Our target is RsmD, a 16S rRNA guanine methyltransferase from an unclassified betaproteobacterium.

Its sequence is: MVRIIAGRWKRKQLIVLDKKNLRPTPSKIRETLFNWLTLRLDLSSALVLDLFCGSGALGIEAASRGAKQVNFIDSDQKVVDQLNYFIEGLGNPKNIKTYCKEAIEWLKLNQNAKFDLVFLDPPFESSLITETLPILYNQVNYNGYIYVEYDKEMNSLFDSIGFEVVRVGKSGAVRYCLITKK

We start from this 74-residue minibinder: PSEATKKRIRNLKEGLAIYQAIFAEKLAERAERRAAGKGGSPEDKRKNRILQLRIDLRAAFIPILHARIRKAKQ

Folding the sequences together gives this model.
Amino acid sequence: MVRIIAGRWKRKQLIVLDKKNLRPTPSKIRETLFNWLTLRLDLSSALVLDLFCGSGALGIEAASRGAKQVNFIDSDQKVVDQLNYFIEGLGNPKNIKTYCKEAIEWLKLNQNAKFDLVFLDPPFESSLITETLPILYNQVNYNGYIYVEYDKEMNSLFDSIGFEVVRVGKSGAVRYCLITKK
Amino acid sequence: PSEATKKRIRNLKEGLAIYQAIFAEKLAERAERRAAGKGGSPEDKRKNRILQLRIDLRAAFIPILHARIRKAKQ
Repeated sequence: MVRIIAGRWKRKQLIVLDKKNLRPTPSKIRETLFNWLTLRLDLSSALVLDLFCGSGALGIEAASRGAKQVNFIDSDQKVVDQLNYFIEGLGNPKNIKTYCKEAIEWLKLNQNAKFDLVFLDPPFESSLITETLPILYNQVNYNGYIYVEYDKEMNSLFDSIGFEVVRVGKSGAVRYCLITKK
Repeated sequence: PSEATKKRIRNLKEGLAIYQAIFAEKLAERAERRAAGKGGSPEDKRKNRILQLRIDLRAAFIPILHARIRKAKQ
């Protein structure tokens, strides 16, 4: 169970499917992230992408706090179905869209889409952070941000693609950061 | 060169090595799937299309990193 922290859906609960590699971002980390964003991004004008959305905790929090548009991507149909069930309970808000598709395929099909905030939280054992960041570099707006959850040092990778780290945190083995275009 | 420039070049070279390793891994995965005859089912065809897309994206980015290293050394 994951509880929405703030905004118009404060205290509503997301159901987390008991599936391998589904790990919802803890509320403390989500609160920290949105505190980091307070002076950096006007959510009411922000186009948001939750690229490996899982339960949707990050994207729903952004939508609850007034994001202009949130796109949710996950390749697992059961994950997307559960999220759609939750969104239906919210009244099917017009500013939320969900897609059951592989992330790289979705980005290719939507290569002209631009975003102000991207949540990037793929399974830790995958190479998907490394594979998607160069694509996202071209699709995140200047002065936009990518939030990344990861489990190993990646600063050289971020720099090699053209990103700089703005904020960083660690909780146990989980690292998380906010990066932006240099 | 400055210490900042040296660090930039080191980071670019580390990034290049990471992308080359992923590229080789995806090429090996494609070879393994071909040898195992994984291409007939609709699910196999979808997996092969996605794998090929991942290969192509890495092939496109590696030359960009080479160019960035050359520029950083100027």

The site is mostly helical. The target's I104, P134, I135, L157 and I161 offer hydrophobic surface, while its E102, E105, E131 and D159 supply negative charge. The binder faces it with two helices: the mutated positions from 8 to 22 lie in the first, and those from 50 onward in the second.

Every structure and every effect on binding here is a computer's prediction, not a measurement. Mutations are always in the binder, and each candidate is compared with its parent, the best design so far.

## Candidate 1: R54D/R68Y

Binder R54 lies against target I104 and forms a salt bridge with target E131. Binder R68 hydrogen-bonds to the target backbone at S160 and I161. The candidate ranks far worse, and no reliable complex emerges. Aspartate may repel the target's glutamate, and tyrosine may miss the backbone, but we cannot separate the two.

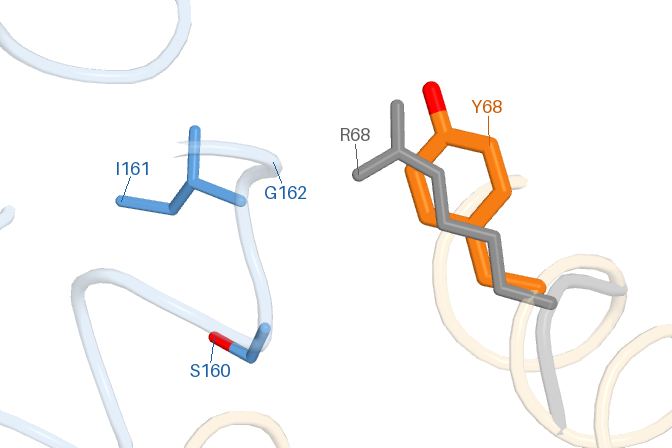
R68Y near target S160, I161 and G162, with the variant overlaid on the parent's pose, the old side chain gray, the new one orange and target residues blue. Here and below, any dashes link polar atoms that lie close in one sampled model; the text goes by what most predictions agree on, which may be fewer bonds.

## Candidate 2: R8W/L53F

Binder R8 pairs with target D159 through a salt bridge and a backbone hydrogen bond, although it sits near the target's positive K182. Binder L53 rests on target I104 and K108. Predicted affinity is much lower, and the binder's placement becomes uncertain. Either of the bulkier rings could be hard to accommodate.

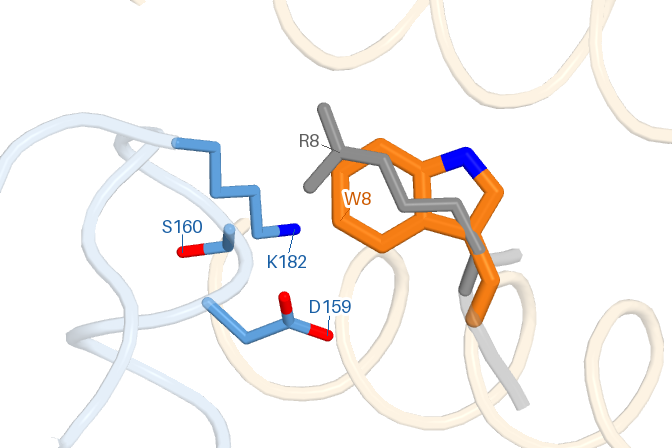
R8W beside target D159, S160 and K182.

## Candidate 3: R8A/R68M

These arginines bond to neighboring parts of the target, D159 and the S160–I161 backbone. The result is a large predicted loss, with no dependable pose. Neither new side chain can donate a hydrogen bond, which may loosen this end of the interface.

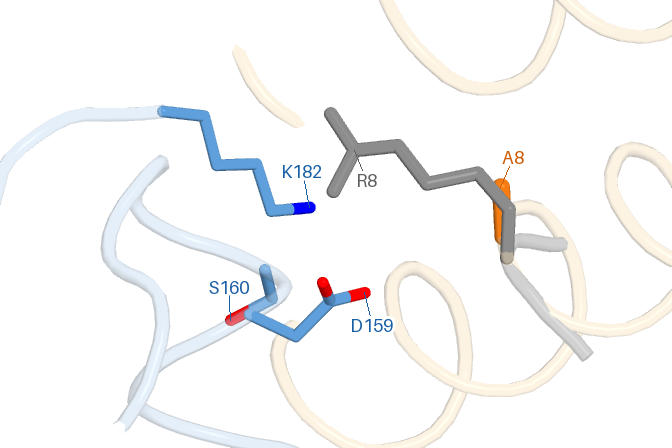
R8A with target D159, S160 and K182.

## Candidate 4: G15N/I22F

Binder G15 only grazes target S160, while binder I22 sits on target S127 and T130. This pair comes out far behind in the prediction, without a convincing complex. Both residues grow, so crowding is plausible: a glycine with little contact may be what lets a helix approach closely.

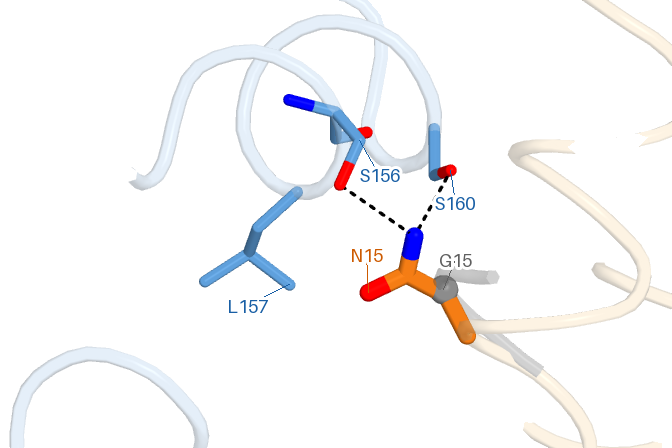
G15N near target S156, L157 and S160.

## Candidate 5: Y19N/I50R

Binder Y19 hydrogen-bonds to the backbone of target T130 and packs against T130, P134, L157 and I161. Binder I50 touches target E102. The predicted effect is negative. The new arginine makes salt bridges to target E102 and E105, and binder I22 gains contact with target E131, but the asparagine merely brushes target T130 and L157. The added charge pairs apparently cannot repay the lost aromatic packing.

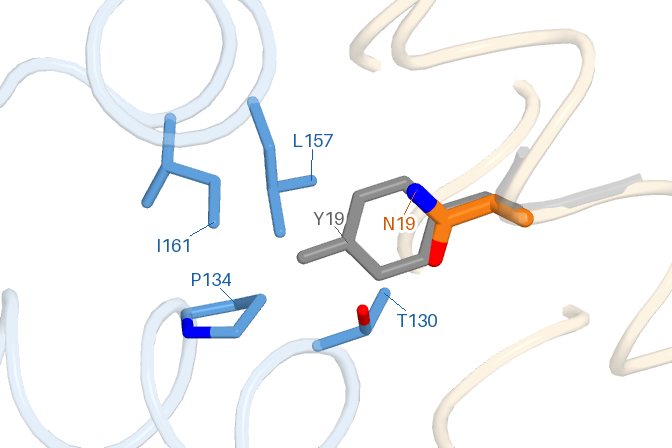
Y19N among target T130, P134, L157 and I161.

## Candidate 6: Q20L/I22L

Binder Q20 has no lasting contact with the target, and binder I22 lies on target S127 and T130. The ranking is essentially unchanged, so we keep the parent. Binder L20 still makes no steady contact, and L22 covers the same target residues, as we might expect from a swap between isomers.

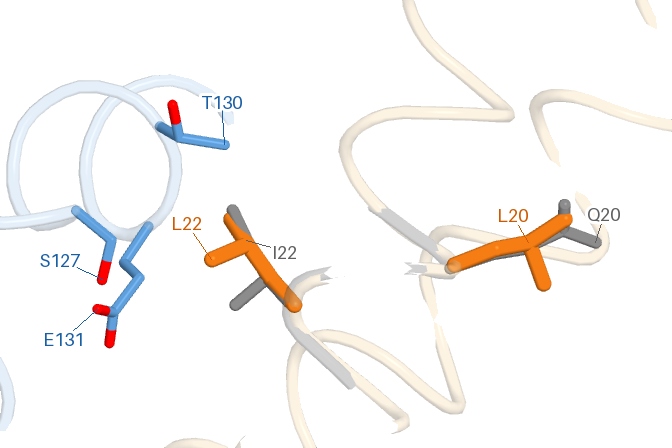
Q20L and I22L, with target S127, T130 and E131.

## Candidate 7: E14N/F61L

Binder E14 packs against target S156 and hydrogen-bonds to it, while binder F61 spans target P134 and I161. The candidate ranks much worse. Asparagine keeps the hydrogen bond, but leucine reaches only target P134, and binder L65 loses target S160. Thinner hydrophobic packing is a likely cause, though the shorter residue at 14 may contribute.

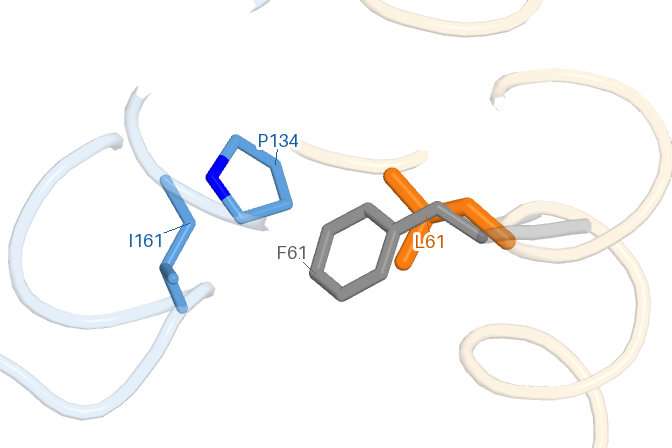
F61L beside target P134 and I161.

## Candidate 8: R8N/I50A

Binder R8 engages target D159, and binder I50 leans on target E102. The predicted effect is strongly negative, and no trustworthy pose remains. Both side chains shrink, perhaps giving up too much contact at separate parts of the site.

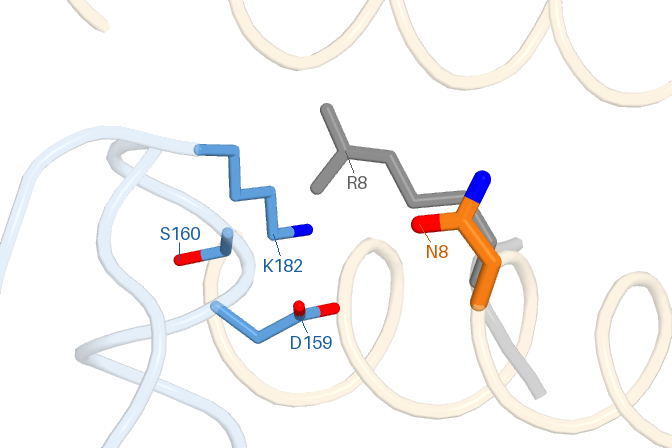
R8N near target D159, S160 and K182.

## Candidate 9: R8Y/I22L

Again we replace the binder's arginine at target D159, now along with its isoleucine on target S127 and T130. The candidate comes out ahead in the prediction, and both mutations enter the new parent.

Binder Y8 packs on target D159, L22 keeps the old contacts, and binder R46 gains a salt bridge to target E102. Tyrosine may help by providing surface without a positive charge near target K182. Removing that charge is no guarantee, since tryptophan, alanine and asparagine did so too, with different partner mutations. I22L looked neutral alongside Q20L, which points toward R8Y without isolating it.

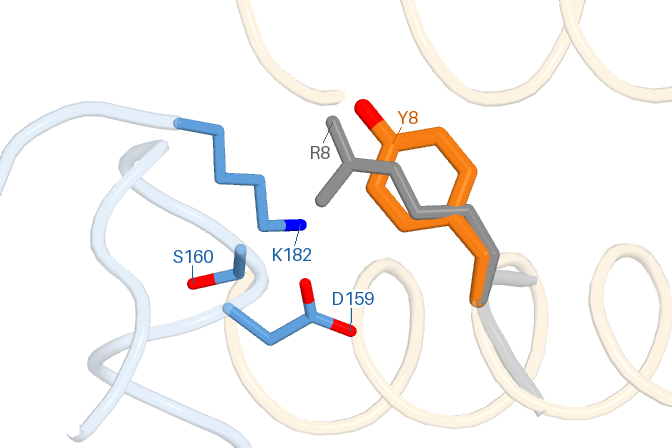
R8Y with target D159, S160 and K182.

## Candidate 10: I50F/R68E

In this parent, binder I50 contacts target E102 and E105, and binder R68 still bonds to the target's S160–I161 backbone. We see a large predicted loss. Phenylalanine touches only target E105, the salt bridge from binder R46 disappears, and the new glutamate finds no stable partner. A carboxylate cannot donate hydrogen bonds to backbone carbonyls, which probably explains part of the drop.

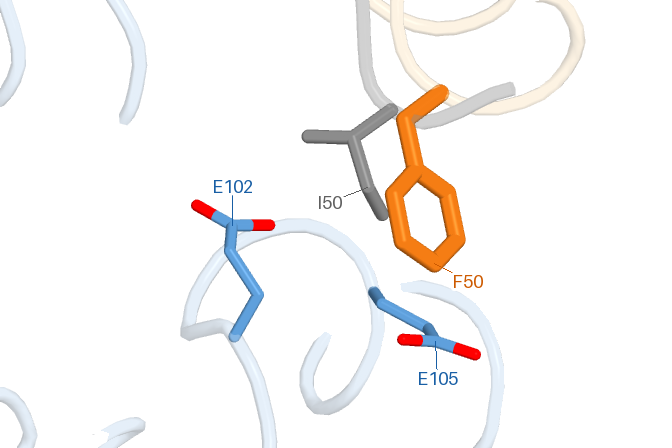
I50F next to target E102 and E105.

## Candidate 11: E14Q/Y19W

Binder E14 hydrogen-bonds to target S156. Binder Y19 bonds to the backbone of target T130 and lies against T130, P134 and L157. Predicted affinity falls sharply, and the binder has no well-defined placement. Tryptophan is larger and lacks the hydroxyl, so it may fit poorly, but the glutamine could also be responsible.

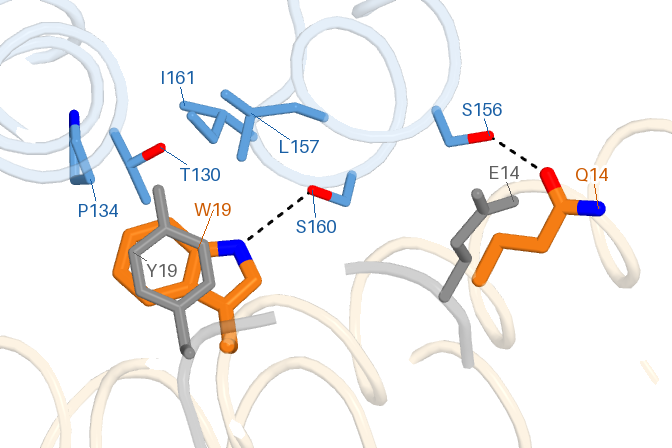
E14Q and Y19W, with target T130, P134, S156, L157 and I161.

## Candidate 12: E14I/R68T

Both original residues make hydrogen bonds, binder E14 to target S156 and binder R68 to the target's S160–I161 backbone. This candidate ranks far worse and yields no credible complex. Isoleucine's side chain cannot hydrogen-bond, threonine is probably too short to reach, and both are beta-branched, which helices tend to disfavor.

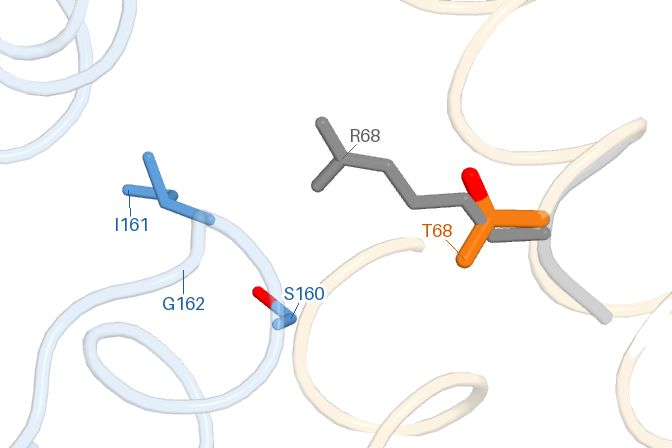
R68T near target S160, I161 and G162, with the variant overlaid on the parent's pose.

## Candidate 13: L57Y/K71E

Binder L57 rests on target I135, while binder K71 makes no persistent target contact. The pair brings a large predicted gain, and both mutations are carried forward.

Binder Y57 now spans target I104 and I135, and binder R58 adds a hydrogen bond to the backbone of target E131. Meanwhile the binder loses the R46 salt bridge, along with packing of E14 on target S156 and of R54 on target E131. A ring covering more hydrophobic surface is an attractive explanation. Binder E71 has no steady contact, but its charge reversal may matter too.

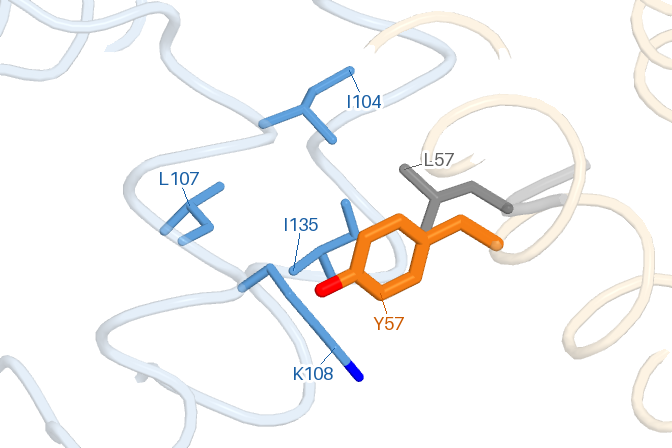
L57Y among target I104, L107, K108 and I135.

## Candidate 14: Y19E/R54Y

Binder Y19 holds the target's T130, P134 and L157, and binder R54 combines packing on target I104 with a salt bridge to target E131. The candidate comes out behind in the prediction. The glutamate scarcely reaches target T130 and P134. Binder Y54 packs on target I104 and E131, and binder L53 gains target I104, but both R54's and R58's salt bridges to that glutamate are gone. The new packing seemingly cannot cover the losses.

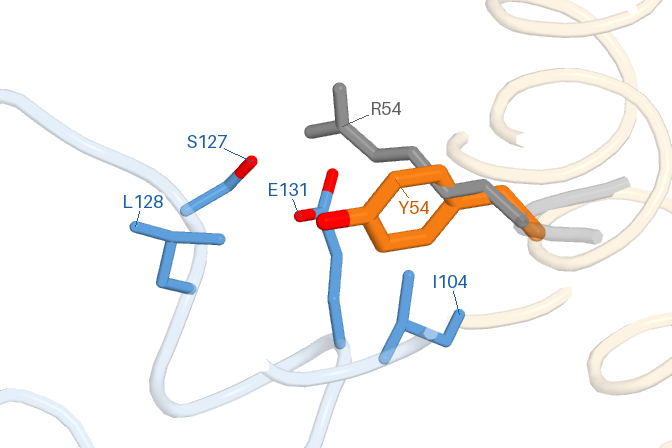
R54Y beside target I104, S127, L128 and E131.

## Candidate 15: I18S/F61I

Binder I18 lightly touches target T130 and L157, and binder F61 covers target P134 and I161. Predicted affinity is far lower. Serine loses the light contact, yet isoleucine retains both target partners. Elsewhere, binder R58 loses its backbone hydrogen bond, L22 shifts from target E131 to S127, and E14 and Y19 gain packing. These contacts do not clearly explain so large a drop.

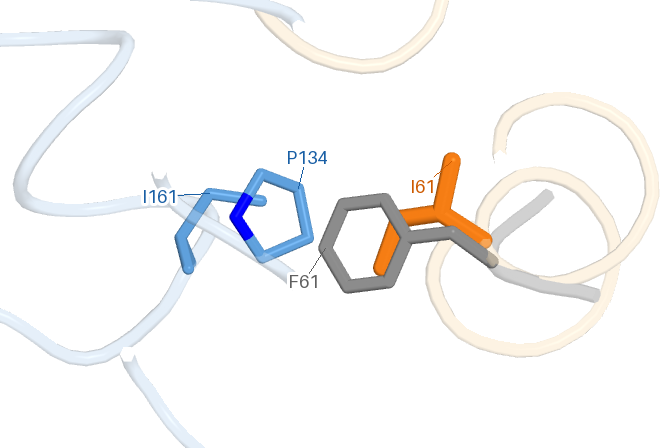
F61I against target P134 and I161.

## Candidate 16: R54L/R68V

Binder R54 meets target I104 and E131, and binder R68 reaches the target backbone at S160 and I161. The predicted effect is strongly negative, leaving the pose unresolved. Leucine and valine can supply neither the salt bridge nor the hydrogen bonds, so hydrophobic surface alone seems a poor substitute.

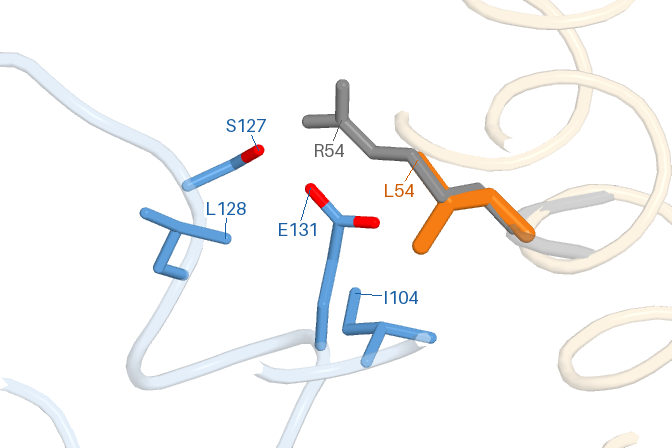
R54L near target I104, S127, L128 and E131, with the variant overlaid on the parent's pose.

## Candidate 17: N11S/L65M

Binder N11 packs on target S156 and D159 and hydrogen-bonds to the latter. Binder L65 sits on target S160. The candidate finishes far behind in the prediction. Serine preserves asparagine's contacts, and binder L22 gains target S127, while methionine only skims target S160. That looser fit may contribute, but the size of the loss is unexplained.

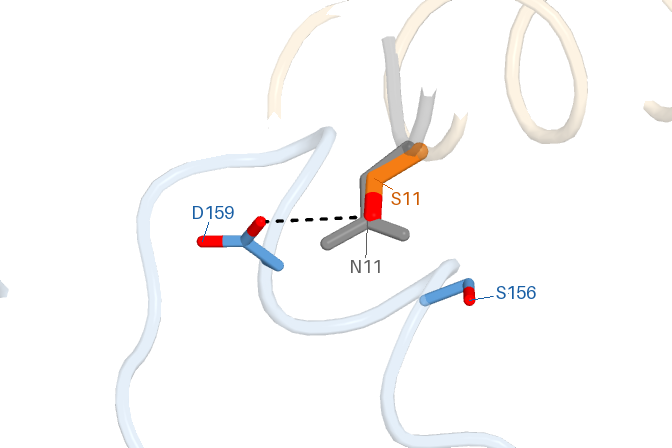
N11S beside target S156 and D159.

## Candidate 18: R58S/K73A

Binder R58 engages target E131 through packing, a salt bridge and a backbone hydrogen bond. Binder K73 has no regular target contact. The candidate ranks better, and we keep both mutations. Neither new residue contacts the target steadily, although binder L53 gains packing on target I104. The contacts leave the gain largely unexplained. With binder R54 still paired to target E131, another arginine there may be unnecessary.

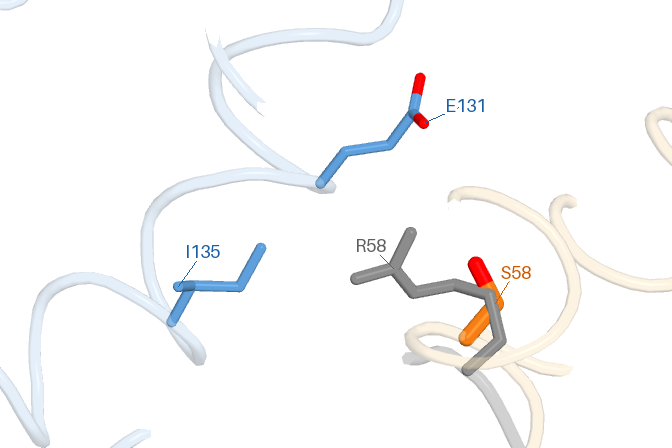
R58S near target E131 and I135.

## What the target asks of a binder

The best design is candidate 18, carrying R8Y/I22L/L57Y/R58S/K71E/K73A. It ranks far better than the start, and its interface is predicted with confidence.

Its sequence is: PSEATKKYIRNLKEGLAIYQALFAEKLAERAERRAAGKGGSPEDKRKNRILQLRIDYSAAFIPILHARIREAAQ

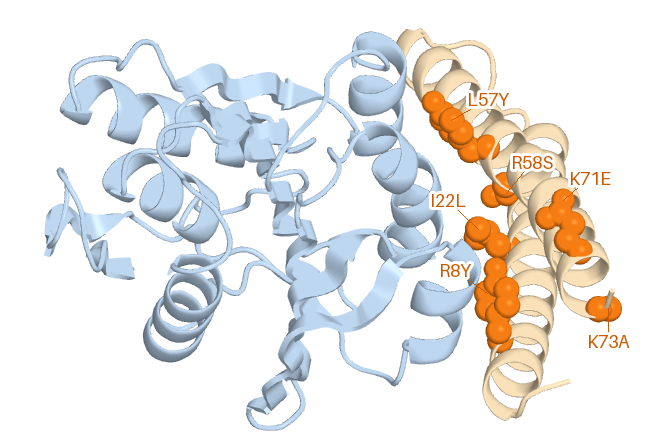
The final complex, with the target pale blue, the binder pale orange and side chains that differ from the start as orange spheres.

The predictions favor aromatic residues over the target's hydrophobic surface: binder Y19 on target T130, P134 and L157, binder Y57 on target I104 and I135, and binder F61 on target P134 and I161. Around them, the favored design has aliphatic binder residues at 12, 22, 50, 53 and 65, and glycine at 15.

Polar contacts complete the modelled interface. Binder R54 and K26 pair with target E131, binder R68 bonds to the target's S160–I161 backbone, and binder N11 and E14 bond to target D159 and S156. Binder position 8 accepts tyrosine against target D159, and position 58 can be small.

The predictions argue against replacing binder E14, Y19, R54, F61 or R68, since every candidate that does so ranks worse. Because mutations always come in pairs, those assignments remain inferences. They also caution against chasing salt bridges, because a candidate can gain them and fall behind, or give one up and come out ahead.